Fitting an antibody to a MarR family regulator

The target, a MarR family transcriptional regulator from Actinomycetota, offers a site of helices and loops where oily patches lie among charges of both signs. A binder must cover those patches while compensating any polar group it takes away from water. All structures and binding outcomes here are computed and have yet to face an experiment.

Target: MTIASNTFGTALIGQTEKALNAILERQLAGTGVTEPQWVTLTLAVVGGGDLDRDELVGRVGAATRFSPAAVRERIGELSAAGLLRDGGDGRIQVTDEGRARFTQVRAAIGPITERLWGDLPVEDLAAAGRVLAVVLDRAHGELADA

Starting antibody Fv: VH: QVQLKESGPGLVAPSQSLSITCTVSGFSLTDHSVNWVRQPPGKGLEWLGMIGLRGSTSYNSALKSRLSISKDNSKSQVFLKMNSLHTDDTARYYCARRKNAGLDYWGQGTTLTVSS VL: DIQMTQSPASLSASVGETVTITCRASGNIGVNLAWYQQKQGKSPQLLVYYYVALADGVPSRFSGSGSGTQYSLKINSLQPEDFGSYYCQHSTSYRSTFGGGTKLEIK

Co-folded model of the target and the binder:
Amino acid sequence: MTIASNTFGTALIGQTEKALNAILERQLAGTGVTEPQWVTLTLAVVGGGDLDRDELVGRVGAATRFSPAAVRERIGELSAAGLLRDGGDGRIQVTDEGRARFTQVRAAIGPITERLWGDLPVEDLAAAGRVLAVVLDRAHGELADA
Amino acid sequence: QVQLKESGPGLVAPSQSLSITCTVSGFSLTDHSVNWVRQPPGKGLEWLGMIGLRGSTSYNSALKSRLSISKDNSKSQVFLKMNSLHTDDTARYYCARRKNAGLDYWGQGTTLTVSS
Amino acid sequence: DIQMTQSPASLSASVGETVTITCRASGNIGVNLAWYQQKQGKSPQLLVYYYVALADGVPSRFSGSGSGTQYSLKINSLQPEDFGSYYCQHSTSYRSTFGGGTKLEIK
Repeated sequence: MTIASNTFGTALIGQTEKALNAILERQLAGTGVTEPQWVTLTLAVVGGGDLDRDELVGRVGAATRFSPAAVRERIGELSAAGLLRDGGDGRIQVTDEGRARFTQVRAAIGPITERLWGDLPVEDLAAAGRVLAVVLDRAHGELADA
Repeated sequence: QVQLKESGPGLVAPSQSLSITCTVSGFSLTDHSVNWVRQPPGKGLEWLGMIGLRGSTSYNSALKSRLSISKDNSKSQVFLKMNSLHTDDTARYYCARRKNAGLDYWGQGTTLTVSS
Repeated sequence: DIQMTQSPASLSASVGETVTITCRASGNIGVNLAWYQQKQGKSPQLLVYYYVALADGVPSRFSGSGSGTQYSLKINSLQPEDFGSYYCQHSTSYRSTFGGGTKLEIK
């Protein structure tokens, strides 16, 4: 099947995501962190490293479409690995080792993303991001409709 | 060892053009983008623009009409050109290598004075 | 364009004190935040990239953190060599903005 598509659509979006995810999984190999755990750790770090557990579960669910139970299992695995910890009062915290692991993986990914889109025109990247954000928001609405 | 060095004219009259050359060593211009930053006397840092691995460029939107960045990979040189100079362009001009969303190596900078 | 509001503009402190410098981004920049130190008469030097990662050779008394659009650089137990100017920077592969800077002076 020829994916001849510079045409915006689900085929191009899906193939792009699959290729980017395969690259990410290659970089995660040997780190002890799976892709779902990586998304969970990333959102915990980006969320400030100390946040409400239920909020983290919601953010990860929105990003991954995993059930709340599946996300809580990833949080438990990261806690057992010493990358997250219970902060009390329903809080979850990123440990120093969790931040170090985040930095390690980001440092491996950074040069790759630079090669992938670092020199693309700024107007094109901004437009693509804007359009994808709108489509994503609308897709969440479709999933929530009655 | 990674090094960058800027070379420029030092003093230029208003309305003229500036050319600064950044000569790099210890890395390839096909592996890292190079950014240009300036600093007026006693003031902060201002990003001017960049040139990427494959030669694409991006510029500070306020200065875009006057800036041009190019490079010669085989000579390990990056060029900054700025037209229509005025006294507010007086500054120290740096080139710097970008890695992991940071500018990890900087040249020592070259001073440009724009004076009538 | 993203604007970076850095505070304070100047700060006086004694050797041994702990200080915090902050930057606020006008929009979501994710992990794309770096911190630089510039000593008088010298080029800037990278301290922190991806807002939490220390550059090679940077002492562990430096740390970066952030939440939402707020980012901080913390310097524990100030040493004489830490006095100078500090800048945050938002940097993507296609756009960059520096904060206005913080001058850290010996009290």

Numbering is sequential along each chain. H: and L: mark the binder's heavy and light chains, and unprefixed residues belong to the target. Each design is compared with the parent, the best design so far.

Q: Classify H:S56N + L:Y50N + L:Y51F as predicted to enhance, reduce or preserve affinity.

A: Predicted to reduce it. In the parent, H:Ser56 and L:Tyr51 hydrogen-bond to the backbones of Asp119 and Val45, while L:Tyr50 rests against Arg106. The variant cannot be placed reliably, so its contacts are unknown and no single substitution can be blamed.

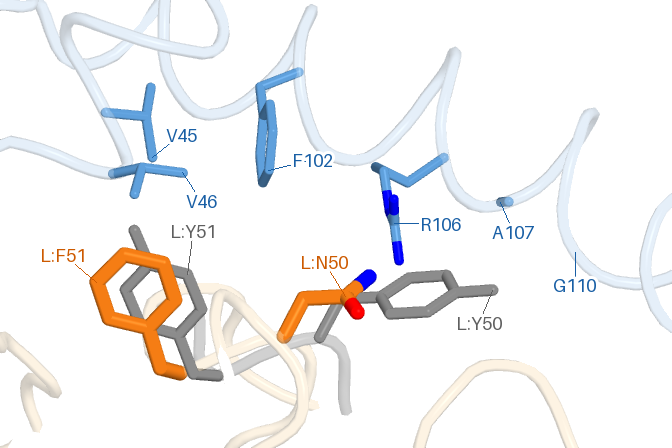
L:Y51F and L:Y50N near Val45, Phe102 and Arg106, with old side chains gray, new ones orange and target residues blue. Throughout, dashed lines are the polar contacts of just the one model drawn; the discussion ignores those that don't recur across predictions.

Q: True or false: with H:N100E + L:Y50F + L:Y51D, predicted binding falls below the parent's.

A: True. The substitutions alter H:Asn100, which lies against Ala107, and the same two tyrosines. Losing those rings or hydroxyls may matter, but the binding geometry is again too uncertain to tell.

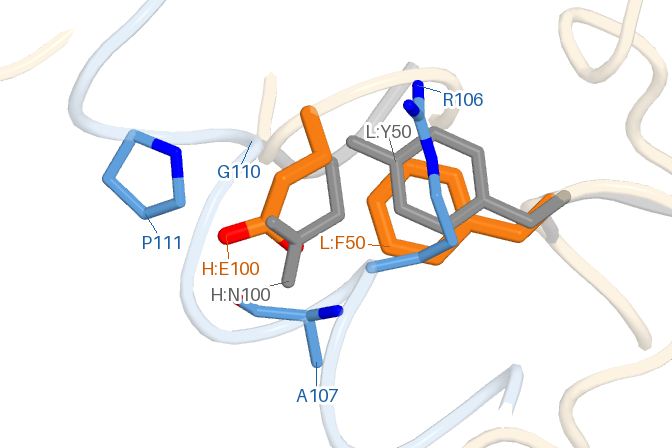
L:Y50F and H:N100E, overlaid on the parent's pose, near Arg106, Ala107 and Pro111.

Q: Can L:N32D out-bind the parent in the model?

A: Yes, and it becomes the parent. L:Asn32 has no consistent partner, and L:Asp32 only grazes Arg106. Opposite charges attract without close contact, which may explain the gain.

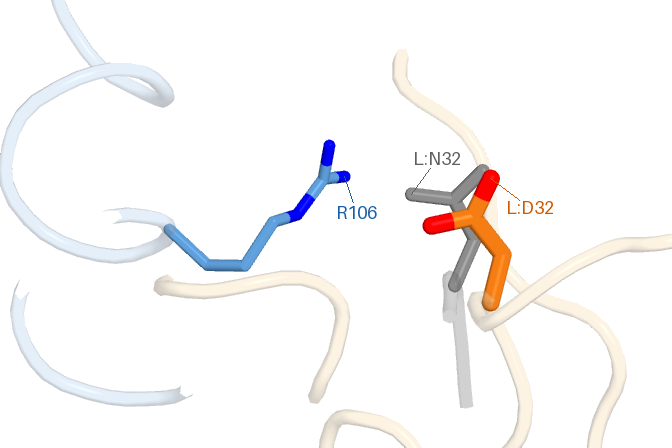
L:N32D beside Arg106.

Q: Classify the expected effect of H:L53V + H:S56A + H:S58D on affinity.

A: Affinity-reducing. H:Leu53 lies against Glu114, but the shorter valine loses that contact. H:Ala56 stays against Asp119, and H:Asp58 sits closer to Val122 than serine does. Lost packing or a charge beside an oily residue could each be responsible.

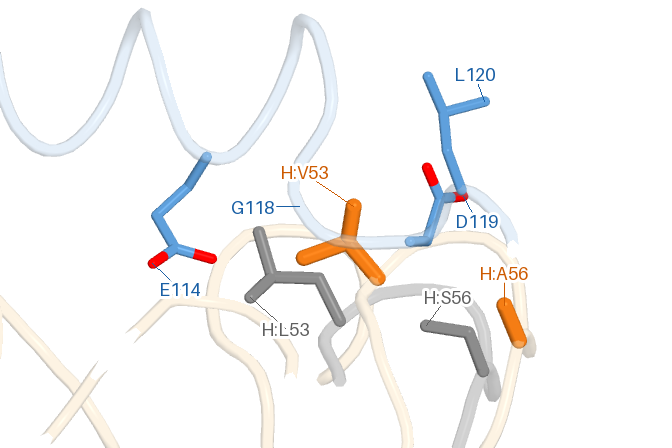
H:S56A and H:L53V near Glu114 and Asp119.

Q: True or false: L:Y94Q weakens predicted binding.

A: False; modelled binding improves, and the substitution is kept. L:Tyr94 leans on Val122 and Leu125, whereas glutamine hydrogen-bonds to the backbone of Trp117 and Gly118. Its flexible amide apparently suits this loop's exposed peptide groups. L:Val52 also gains contact with Arg99.

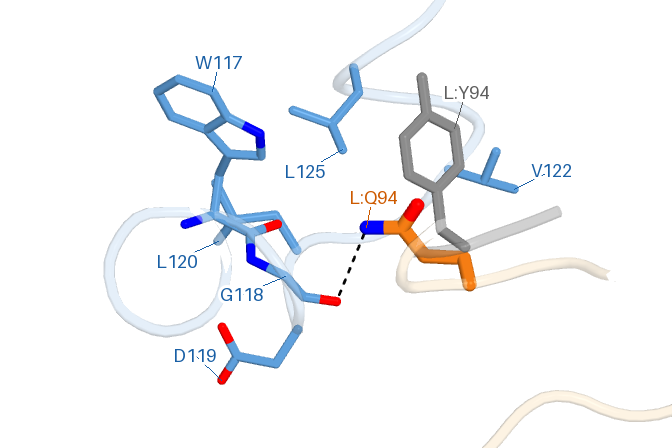
L:Y94Q near Trp117, Gly118, Val122 and Leu125.

Q: Is H:S56G expected to out-bind the parent?

A: Yes, so it is carried forward. Where H:Ser56 simply rests on Asp119, the backbones of H:Arg54, H:Gly55 and H:Gly56 now all hydrogen-bond to that residue. Glycine probably lets the loop cradle the carboxylate, outweighing the lost salt bridge from H:Arg54. L:Val31 also reaches Val46.

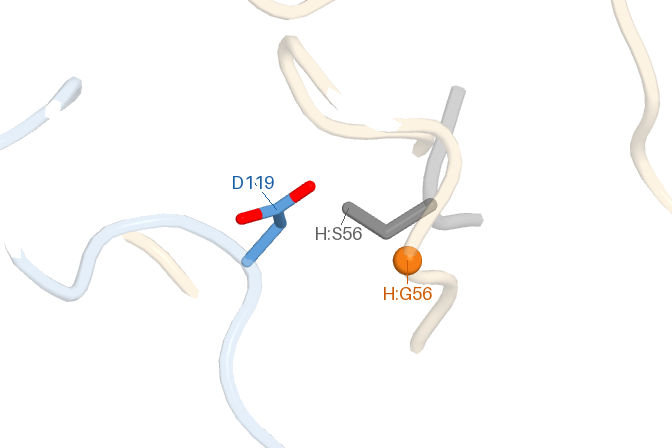
H:S56G beside Asp119.

Q: Classify the predicted effect of H:R54G + H:G55K + L:Y51R on affinity.

A: Strongly affinity-reducing. The loop's backbone bonds to Asp119 disappear, along with the bond from H:Arg54 to the Arg115 backbone. L:Arg51 bonds to the Val46 backbone but gives up the tyrosine's hold on Val45. With both regions disturbed, the cost cannot be apportioned.

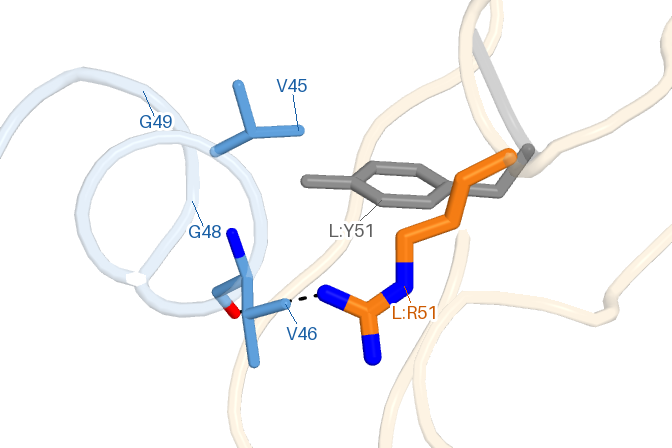
L:Y51R near Val45 and Val46.

Q: True or false: with L:V31F, the binder is predicted to bind less well.

A: True, by a wide margin. L:Val31 fits against Val46 and Phe102. The larger ring keeps Phe102 but trades Val46 for Arg106, and a salt bridge that L:Asp32 makes with Arg106 in the current parent is lost. Crowding of that arginine is a plausible cause.

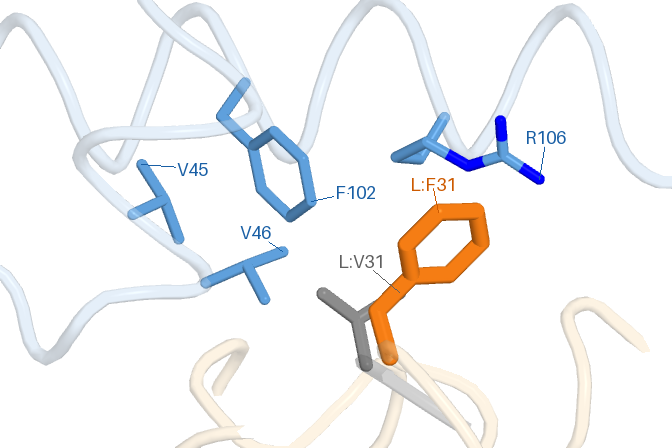
L:V31F near Val46, Phe102 and Arg106.

Q: Can H:K99T beat the parent's computed affinity?

A: No, it falls short. Neither lysine nor threonine steadily touches the target, so local contacts offer no explanation. The effect may be indirect: H:Ser33 gains a bond to Glu114, while L:Val31 leaves Val46 and L:Ser67 leaves Gly47.

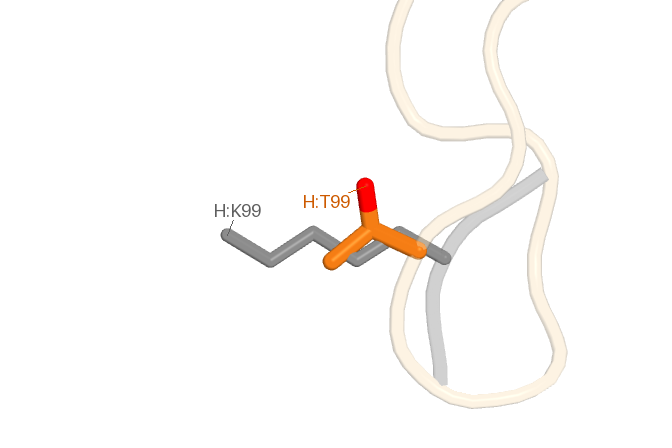
H:K99T, with no target residue close enough to draw.

Q: Classify L:Q94G by its expected effect on affinity.

A: Affinity-reducing. L:Gln94 bonds to the Trp117 and Gly118 backbone and, in this parent, also packs against Val122 and Leu125. Glycine merely brushes Gly118 and Val122. Glutamine's advantage over tyrosine therefore seems to come from its bonding rather than its smaller size alone.

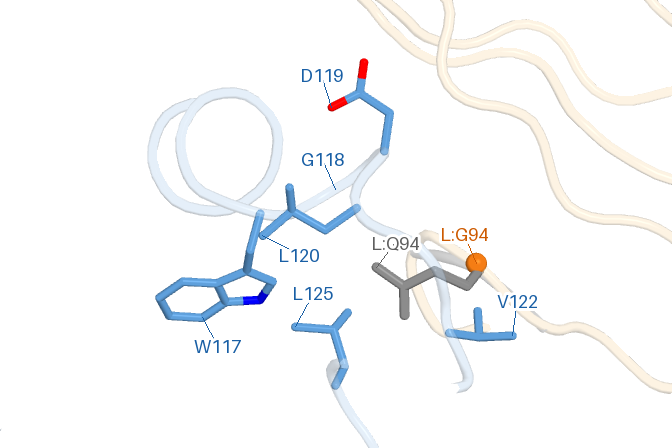
L:Q94G near Trp117, Gly118, Val122 and Leu125.

Q: True or false: L:G30D lowers modelled affinity.

A: False; it is predicted to bind better and becomes the parent. L:Gly30 has no regular contact, but aspartate forms a salt bridge with Arg106 as L:Asp32 loses its own. The bridge changes hands, suggesting that L:Asp30 is better placed or that the extra negative charge helps.

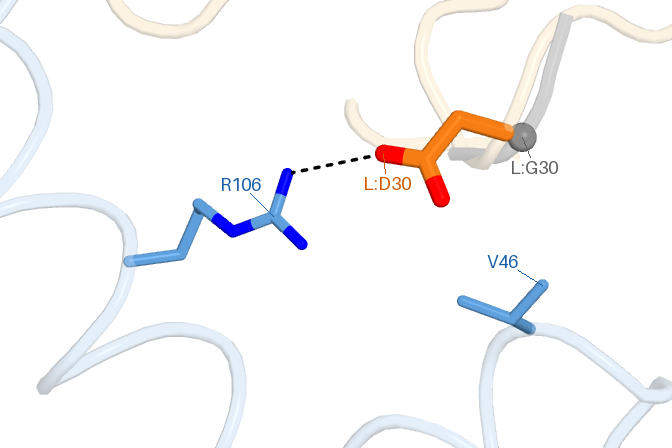
L:G30D near Val46 and Arg106.

Q: Can L:V52F + L:A53S + L:R95L out-bind the parent in the prediction?

A: Yes, and all three are kept. L:Val52 touches Arg99, while phenylalanine also covers Val45 and Phe102. L:Ser53 turns alanine's contact with Thr103 into a hydrogen bond. L:Leu95 lies against Val122 as arginine does, but without a charge beside that oily side chain. Each is chemically sensible, though their contributions cannot be separated.

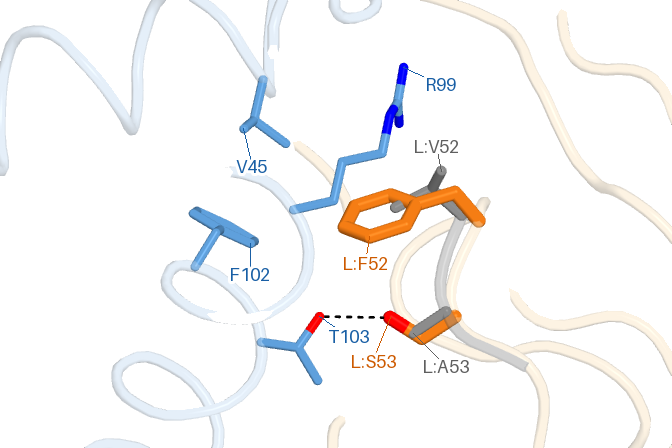
L:V52F and L:A53S near Val45, Arg99, Phe102 and Thr103.

Q: Classify the computed effect of L:Y50R on affinity.

A: Sharply affinity-reducing. L:Tyr50 packs against Thr103 and Arg106 and bonds to the latter's backbone. Arginine loses that bond and the Thr103 contact, and sets a positive charge beside Arg106, so repulsion probably adds to the damage. H:Asn100 also leaves Ala107.

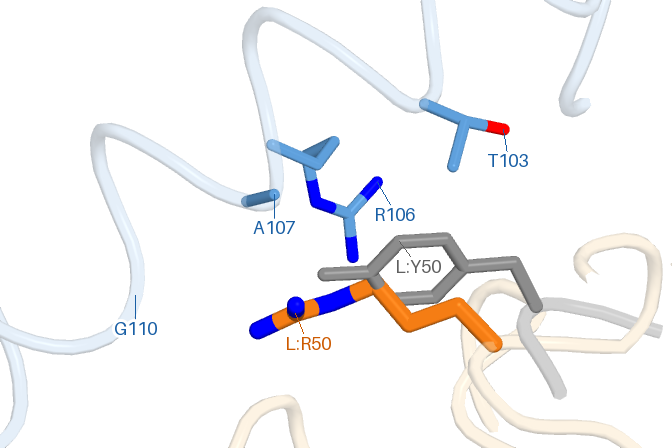
L:Y50R near Thr103, Arg106 and Ala107.

Q: True or false: L:S93V leaves predicted binding weaker than the parent's.

A: False; it is about level, and the parent stays. Valine replaces serine's hydrogen bond to Glu114 with packing and still touches Gly118. L:Gln94 shifts its backbone bonding from Trp117 and Gly118 to Leu120. These exchanges appear to balance.

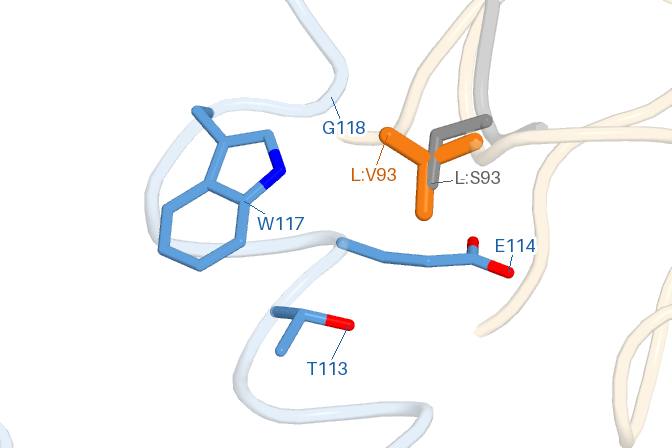
L:S93V near Glu114, Trp117 and Gly118.

Q: Is H:S33I predicted to out-bind the parent?

A: No, it roughly ties and is not kept. Isoleucine packs against Glu114, which H:Ser33 hardly reaches, but L:Ser93 loses its bond to Glu114 and its contact with Gly118. One gain seems to offset those losses.

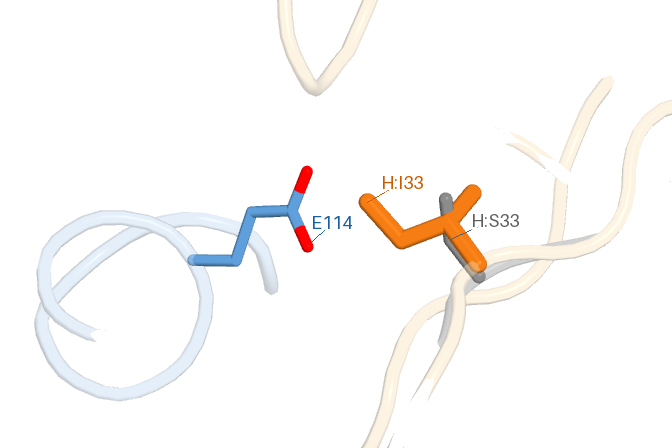
H:S33I beside Glu114.

Q: Classify the expected effect of H:R54K on affinity.

A: Neutral, so arginine stays. Lysine preserves the bond to the Arg115 backbone, the packing against Asp119 and the bond from its own backbone to Asp119. Either long, basic side chain seems to serve.

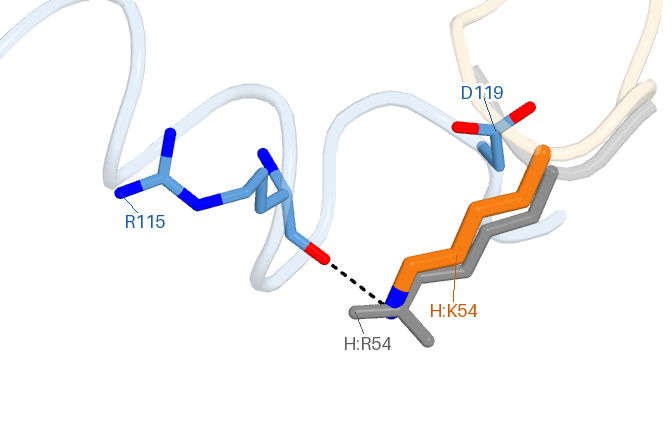
H:R54K near Arg115 and Asp119.

The best design carries H:S56G + L:G30D + L:N32D + L:V52F + L:A53S + L:Y94Q + L:R95L. It is predicted to bind far better than the start, with a confidently modelled interface.

Final design: VH: QVQLKESGPGLVAPSQSLSITCTVSGFSLTDHSVNWVRQPPGKGLEWLGMIGLRGGTSYNSALKSRLSISKDNSKSQVFLKMNSLHTDDTARYYCARRKNAGLDYWGQGTTLTVSS VL: DIQMTQSPASLSASVGETVTITCRASGNIDVDLAWYQQKQGKSPQLLVYYYFSLADGVPSRFSGSGSGTQYSLKINSLQPEDFGSYYCQHSTSQLSTFGGGTKLEIK

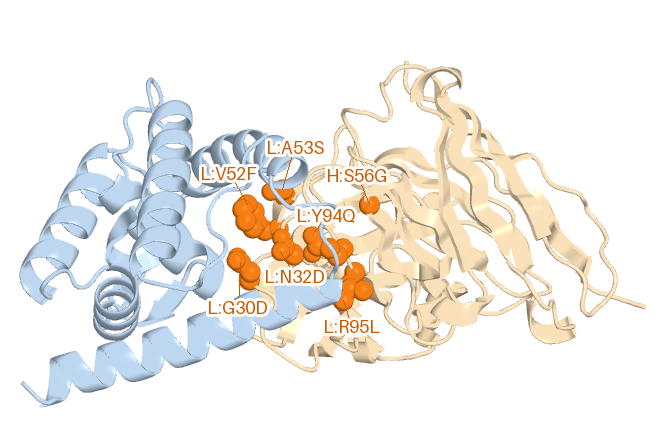
The final complex, with the target pale blue, the binder pale orange and side chains that differ from the start as orange spheres.

For this target, the predictions favor acidic side chains near Arg106, as with L:Asp30 and L:Asp32, and a compact L:Val31 against Val46 and Phe102. At Asp119 they favor backbone hydrogen bonds from a loop containing H:Gly55 and H:Gly56, preceded by arginine or lysine. Near Trp117 and Gly118 they favor the amide of L:Gln94 over a ring or no side chain.

L:Phe52 on the hydrophobic patch, L:Ser53 at Thr103 and L:Leu95 at Val122 are supported as a group. Every design replacing L:Tyr50, L:Tyr51 or H:Leu53 fares worse, though only L:Y50R is tested alone. The salt bridges from H:Arg98 to Glu114 and H:Lys64 to Glu123 appear in both the starting and final designs but are never probed. H:Ser33 and L:Ser93 each tolerate a branched hydrophobic replacement.

The predictions argue against positive charge beside Arg106, a bulky ring in place of L:Val31, and assuming that a residue without contacts, such as H:Lys99, is free to change.